User: How does this nanobody sit on its target, a bacterial 2Fe-2S ferredoxin-type domain-containing protein?

Target: MPNIIFIQPDKSEQHISVTSGTSVKDGAVDNSVVGIDANCGGSCACATCHIYIAPEWVGKIEGAEEEENDLLDSATNVQDNSRLSCQIVMTDAMDGLKVYVPVSA

Starting nanobody: QVQLVESGGGLVQAGGSLRLSCAASGRTALIFAVGWFRQAPGKEREFVAAIDWIWGDTYYADSVKGRFTISRDNAKNTVYLQMNSLKPEDTAVYYCAAASGMLYDDITPSDFAYWGQGTQVTVSS

A model of the two together, with the target as the first chain:
Amino acid sequence: MPNIIFIQPDKSEQHISVTSGTSVKDGAVDNSVVGIDANCGGSCACATCHIYIAPEWVGKIEGAEEEENDLLDSATNVQDNSRLSCQIVMTDAMDGLKVYVPVSA
Amino acid sequence: QVQLVESGGGLVQAGGSLRLSCAASGRTALIFAVGWFRQAPGKEREFVAAIDWIWGDTYYADSVKGRFTISRDNAKNTVYLQMNSLKPEDTAVYYCAAASGMLYDDITPSDFAYWGQGTQVTVSS
């Protein structure tokens, strides 16, 4: 089971194991990760699942599709490493994926 | 992979102000934080200030707290260092640097993978 590492603004870490095929958003919601919400139910309809990919993982995962990029344009504090966590599906090759959780508004 | 270009250095009288800029380009998704270091002749490069690219947390050396302010403009991939109440002791070459990992309280040059060419700041008495 691949692991996801969520880094909070206070720099605390949450290490969460998920089955392959689980989205980063679902792993976060199922484990009560603060700052990642299920408001849009996993559809690519809002930016409440915004996260940042750790620099060492940029280029190791598939980039955002056009629809995701359109939604990210409306998100707050978008950076070059921003993604929507609902659009990132974990595979065994992604074990140890590190993401940063945005500051809650 | 990441290029950093400093600007805004110059000569100023003690008590004056300067604003340094650092423009980042290239693979900016690799940046976690941008900071400033300075080096006076015959001395080691020392930490001045940093700001992270993700959460906006700021870090200052004790010698500049209350006088210097670091900020960033996400739209321009640019970091600014506003230097107020300048002292002759602030005279140095100022280097912009970028880190690919999280910063903690003990910030050193080894935390930074990418460096600019430096800009001279001279504070006359």
């Amino acid at each position: 089971m691949p692991n996801i590492i969520f880094i909070q603004p206070d720099k605390s870490e949450q290490h969460i194991s998920v089955t392959s095929g689980t989205s980063v958003k679902d792993g976060a919601v199922d484990n009560s990760v603060v700052g990642i919400d299920a408001n849009c139910g996993g559809s690519c309809a809002c930016a409440t699942c915004h996260i940042y990919i750790a620099p060492e993982w940029v280029g190791k995962i598939e980039g955002a599709e056009e629809e995701e990029n359109d939604l990210l344009d409306s998100a707050t504090n978008v950076q070059d490493n921003s993604r929507l966590s609902c659009q990132i599906v974990m595979t065994d090759a992604m074990d140890g994926l590190k993401v940063y959780v945005p500051v809650s508004a | 992979q990441v290029q950093l270009v400093e600007s805004g250095g110059g000569l100023v009288q003690a008590g004056g102000s300067l604003r340094l800029s650092c423009a980042a380009s290239g693979r900016t998704a690799l940046i976690f934080a941008v900071g400033w270091f300075r080096q006076a002749p015959g001395k080691e490069r020392e930490f001045v200030a940093a700001i992270d690219w993700i959460w906006g947390d700021t870090y200052y050396a004790d010698s500049v707290k209350g006088r210097f302010t670091i900020s960033r403009d996400n739209a321009k991939n640019t970091v600014y260092l506003q230097m107020n109440s300048l002292k002759p002791e602030d005279t140095a070459v100022y280097y912009c640097a970028a880190a690919s990992g999280m910063l903690y309280d003990d910030i050193t040059p080894s935390d930074f993978a990418y460096w600019g060419q430096g800009t001279q700041v001279t504070v006359s008495s």

Model: All structures here are predicted, and every verdict on binding comes from their computed interfaces rather than from measurement. Numbering runs sequentially along each chain, not by an antibody scheme.

In CDR1, Thr28 hydrogen-bonds to target Asp80, Ala29 rests against target Val58, Asp80 and Asn81, and Phe32 meets target Tyr100. In CDR2, Trp53 and Tyr59 hydrogen-bond to target Gln79 and Lys11 respectively, while Ile54 lies against target Tyr52 and Tyr100. Trp55 covers target Ile7, Gln8, Pro9, Lys11, Tyr100 and Val103, and bonds to the target's Val101 backbone. In CDR3, Met102 contacts target Ile7, Lys11 and Tyr100, and the Leu103 backbone bonds to that lysine.

User: What happens with binder Leu30 to Ile plus Tyr104 to Lys?

Model: Predicted affinity is about the same, so the start remains the working design. Ile30 settles against target Val58, whereas leucine grazes target Pro55. Lys104 loses tyrosine's faint contact with target Lys11. Binder Asp57 gains a salt bridge to Lys11, but hydrogen bonds from binder Trp53, Tyr59 and Leu103 disappear, so gains and losses may cancel.

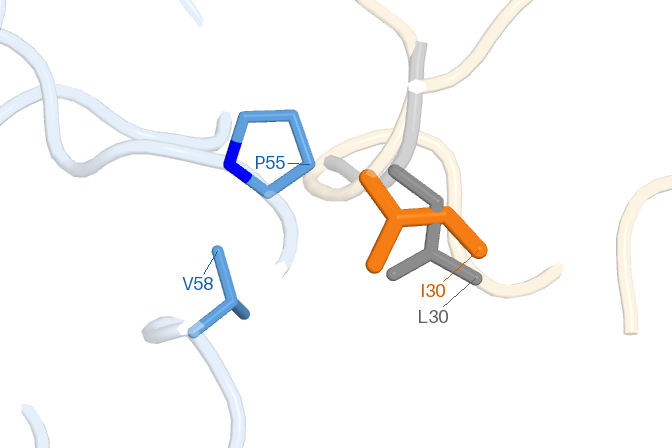
Leu30 to Ile near target Pro55 and Val58, with the old side chain gray, the new one orange and target residues blue. Only one of the repeated predictions is pictured each time, with dashes for its possible hydrogen bonds; the text follows the consensus of the predictions, so the two can differ.

User: What about Trp53 to Leu in CDR2?

Model: This mutant is predicted to bind better and becomes the working design. Leucine keeps the backbone hydrogen bond to target Gln79 but gives up tryptophan's packing and other bond there. Binder Ser100 now meets target Pro55, so the smaller side chain may let the loops settle more comfortably.

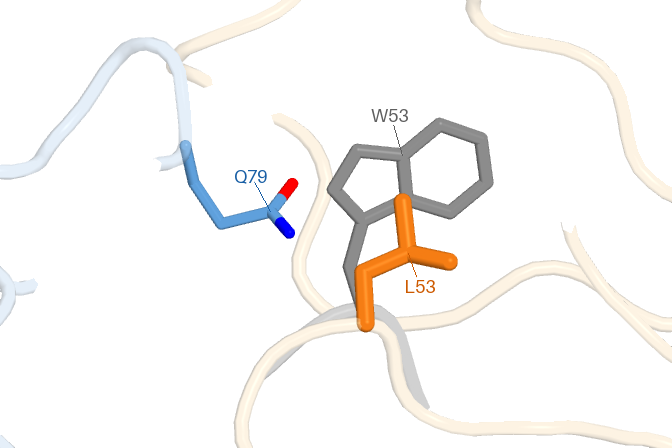
Trp53 to Leu beside target Gln79.

User: And binder Ser100 to Leu?

Model: The modelled interaction gets weaker, and serine stays. Despite its size, leucine only brushes target Pro55, and binder Ile54 loses a backbone hydrogen bond to target Asn77. A bulky hydrophobic group may fit this spot poorly.

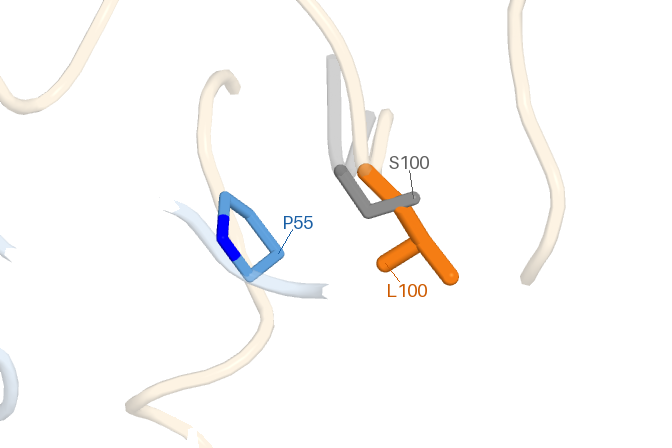
Ser100 to Leu beside target Pro55.

User: How does binder Trp55 to Ile fare?

Model: It is expected to reduce affinity sharply and is dropped. No reliable binding arrangement emerges. Isoleucine probably cannot replace the broad ring spanning target Ile7, Gln8, Pro9, Tyr100 and Val103, and it has no side-chain NH to offer the target's Val101 backbone.

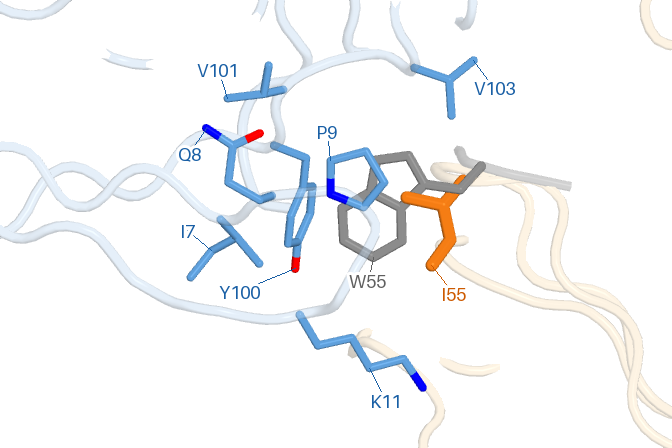
Trp55 to Ile, overlaid on the earlier pose, with target Ile7, Pro9, Tyr100 and Val101.

User: What does Leu103 to Tyr do in CDR3?

Model: Predicted binding is far worse, so leucine stays. Its backbone bonds to target Lys11, whereas the tyrosine mutant cannot be placed on the target with confidence. The contacts do not reveal why.

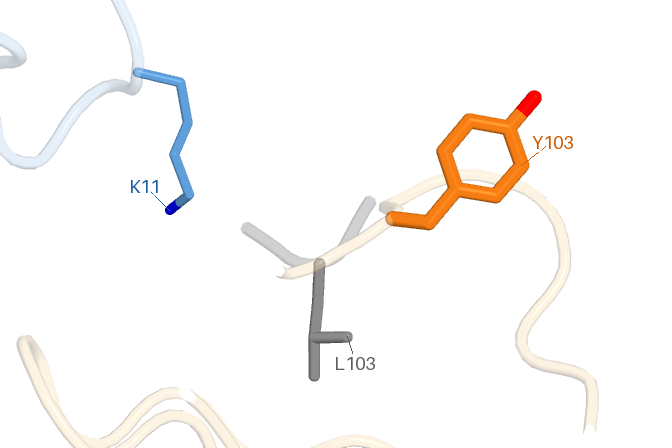
Leu103 to Tyr beside target Lys11.

User: And Phe32 to Tyr in CDR1?

Model: The modelled interaction becomes much weaker, and the mutation is discarded. Phenylalanine lies against target Tyr100, while the mutant's placement is uncertain. The added hydroxyl may lack room or a hydrogen-bond partner.

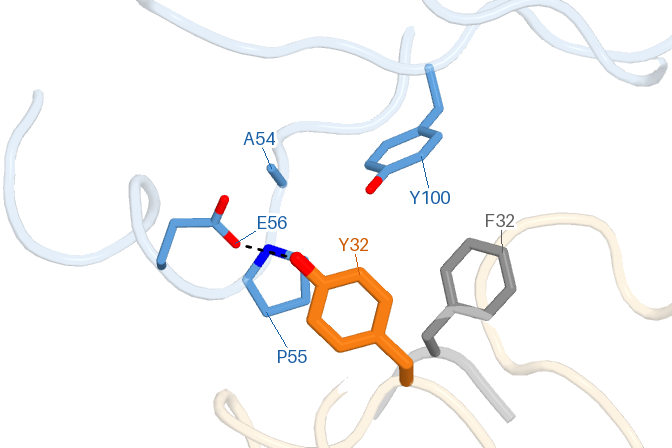
Phe32 to Tyr near target Pro55, Glu56 and Tyr100.

User: What about binder Phe32 to Met together with Leu103 to Phe?

Model: The pair is expected to enhance affinity, and both join the working design. Flexible Met32 reaches target Pro55 as well as Tyr100, and Phe103 preserves the backbone bond to target Lys11. Binder Trp55 gains contact with Lys11, while binder Met102 leaves it and target Ile7. This comparison cannot divide the credit between the mutations.

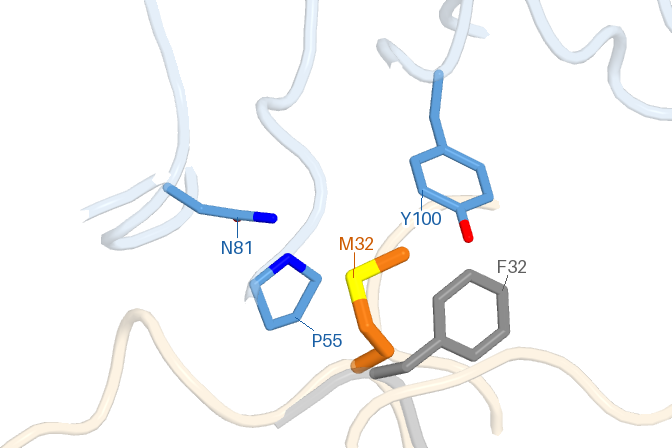
Phe32 to Met near target Pro55, Asn81 and Tyr100.

User: Does binder Ile54 to Leu change anything?

Model: Predicted affinity hardly moves, so isoleucine stays. Leucine keeps the packing against target Tyr52 and Tyr100 and adds target Gln79, while the backbones of binder Leu53 and Leu54 bond to target Asn77. The extra contacts bring no clear benefit, and either aliphatic shape seems to suit these aromatic rings.

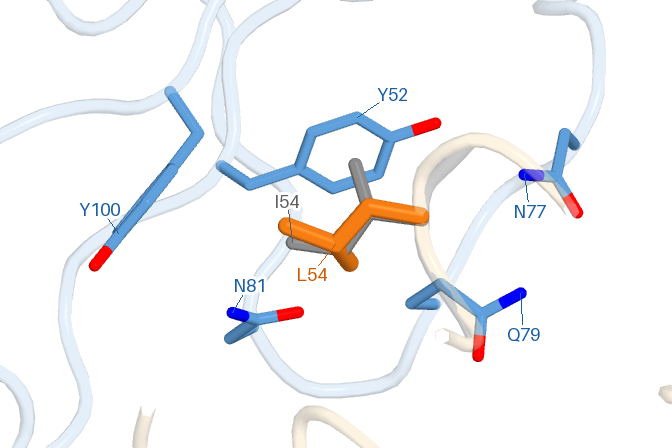
Ile54 to Leu among target Tyr52, Asn77, Gln79 and Tyr100.

User: How about Phe103 to Gln with Tyr104 to Glu in CDR3?

Model: This mutant is predicted to bind far worse and is set aside. Glu104 replaces tyrosine's packing against target Lys11 with a salt bridge, but Gln103 loses the backbone bond to that lysine. Binder Ile54 also parts from target Tyr100. The charge pair apparently cannot compensate, though either mutation could be responsible.

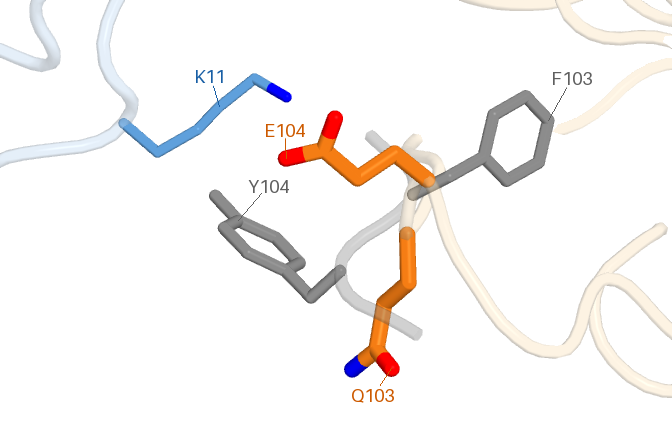
Phe103 to Gln and Tyr104 to Glu near target Lys11, with the old binder overlaid on the new pose.

User: And binder Phe103 to Ser alone?

Model: The modelled interaction gets much weaker, so phenylalanine remains. The backbone bond to target Lys11 is lost, although binder Asp57 forms a salt bridge there. Serine has the same backbone atoms, which suggests that a nonpolar side chain helps hold the loop in position for that bond.

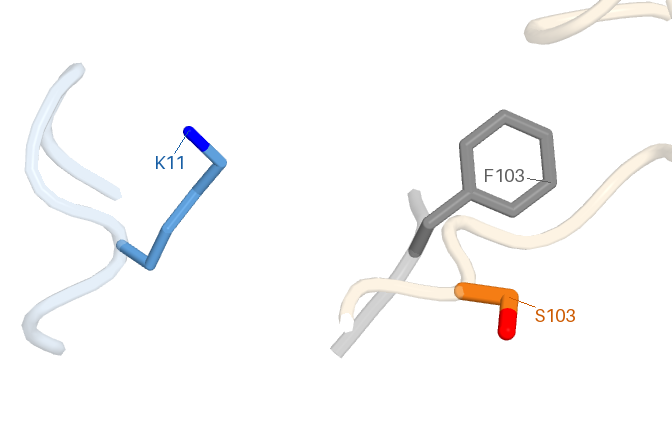
Phe103 to Ser beside target Lys11.

User: What comes of Gly56 to Leu in CDR2?

Model: It is expected to enhance affinity and enters the working design. Glycine makes no lasting contact, and leucine only grazes target Asn77. However, the binder's Leu53 backbone gains a bond to Asn77, and framework Asn74 gains one to the target's Val78 backbone. The benefit may be indirect, with a less flexible loop seating its neighbours better.

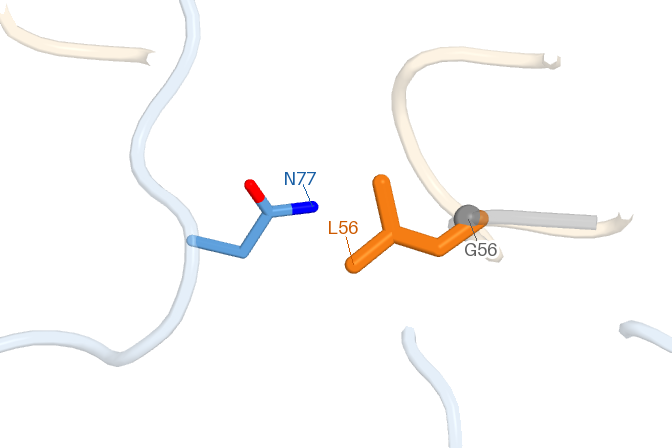
Gly56 to Leu beside target Asn77.

User: What about binder Ser100 to Asn?

Model: Predicted binding is essentially unchanged, and serine is kept. Both rest against target Pro55, so another compact polar residue seems acceptable.

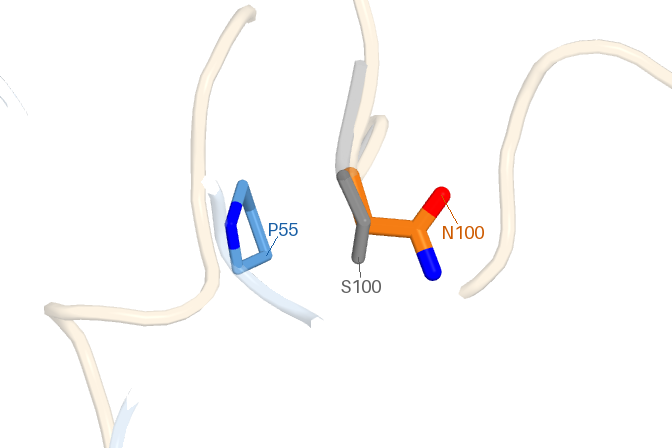
Ser100 to Asn beside target Pro55.

User: And binder Ser100 to Ala plus Phe103 to Tyr?

Model: Together they are expected to reduce affinity, and neither is kept. Ala100 still meets target Pro55, but Tyr103 and binder Tyr59 lose their bonds to target Lys11, which pairs with binder Asp57. The earlier tyrosine result makes position 103 the likelier cause, though alanine is not tested alone.

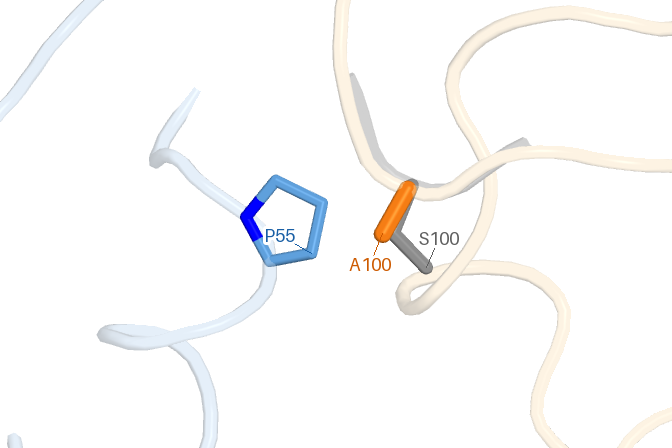
Ser100 to Ala beside target Pro55.

User: How does Tyr59 to Ile in CDR2 turn out?

Model: The mutant is predicted to bind worse, so tyrosine stays. Isoleucine is shorter and has no hydroxyl, and the hydrogen bond to target Lys11 vanishes with nothing in its place, which plausibly explains the loss.

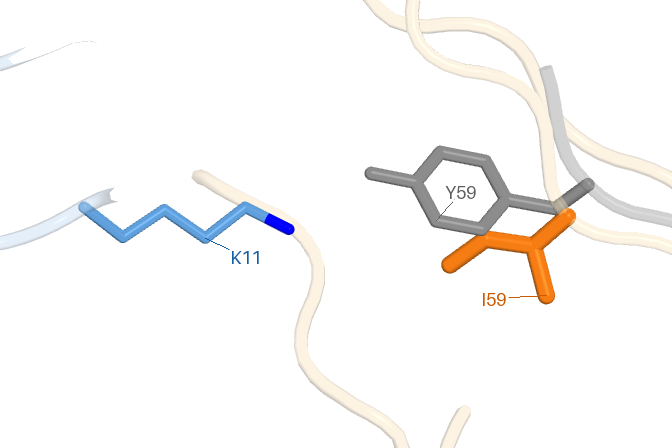
Tyr59 to Ile beside target Lys11.

User: What about binder Trp55 to Leu?

Model: Modelled affinity falls steeply, and tryptophan is retained. Of the ring's many partners, leucine keeps only target Pro9. The bond to target Val101 goes, as does binder Tyr59's bond to target Lys11. New packing by binder Leu56 against target Asn77 and binder Met102 against Lys11 seems a poor substitute.

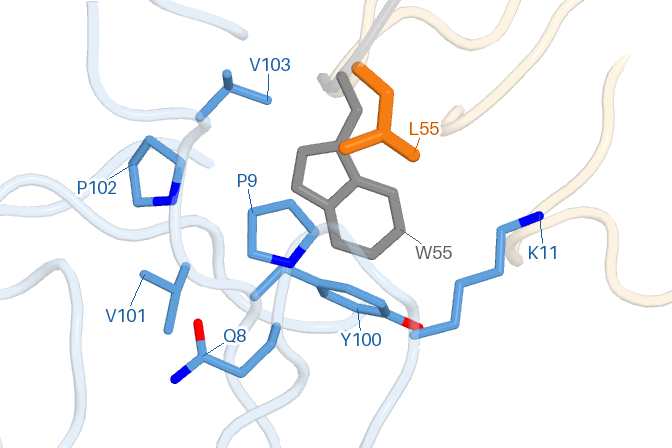
Trp55 to Leu among target Gln8, Pro9, Lys11, Tyr100, Val101 and Val103.

User: And changing binder Met32 back to Phe?

Model: The modelled interaction gets weaker, so methionine stays. Phenylalanine keeps target Tyr100 but misses Pro55. Binder Tyr59, Phe103 and Tyr104 all let go of target Lys11, although binder Asp57 and Met102 engage it, and Met102 regains target Ile7. This reversal isolates a predicted benefit of Met32, perhaps because it bends to fit both rings.

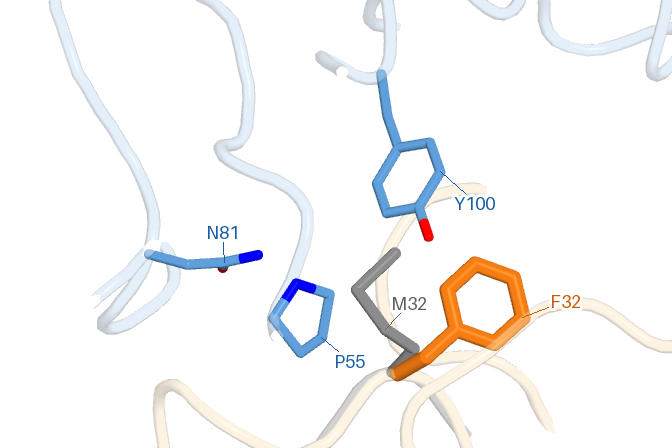
Met32 to Phe near target Pro55, Asn81 and Tyr100.

User: Which design is best overall?

Model: The working design with Phe32 to Met, Trp53 to Leu, Gly56 to Leu and Leu103 to Phe is predicted to bind far better than the start, with a confidently modelled interface.

Final nanobody: QVQLVESGGGLVQAGGSLRLSCAASGRTALIMAVGWFRQAPGKEREFVAAIDLIWLDTYYADSVKGRFTISRDNAKNTVYLQMNSLKPEDTAVYYCAAASGMFYDDITPSDFAYWGQGTQVTVSS

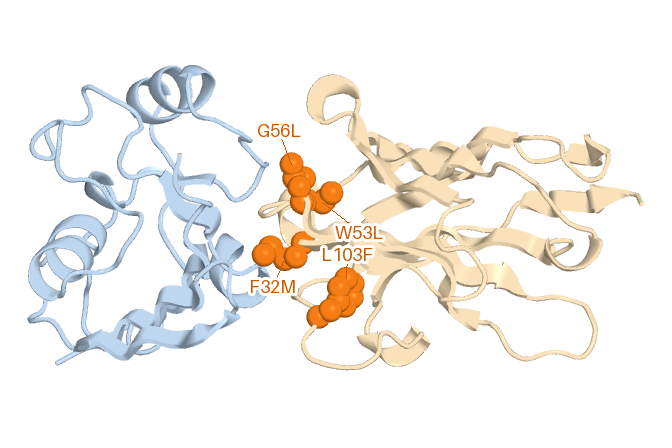
The final complex, with the target pale blue, the binder pale orange and side chains that differ from the start as orange spheres.

User: So what does this target want from a binder?

Model: The predictions favor tryptophan at binder position 55, covering the patch around target Pro9 and Tyr100 while bonding to the target's Val101 backbone. Nearby, they favor flexible methionine at binder 32, isoleucine or leucine at 54, and serine or asparagine at 100. Leucines at 53 and 56 accompany hydrogen bonds from CDR2 and the framework to the target's Asn77 to Gln79 loop.

Target Lys11 appears best served by binder Tyr59's hydrogen bond and a backbone bond from position 103, with phenylalanine or leucine there. No mutant that gains a salt bridge to this lysine is predicted to bind better.

On the binder, the predictions argue against aliphatic replacements for Trp55, aromatic rings at 32, restoring tryptophan at 53, isoleucine at 59, leucine at 100, and polar side chains, including tyrosine, at 103.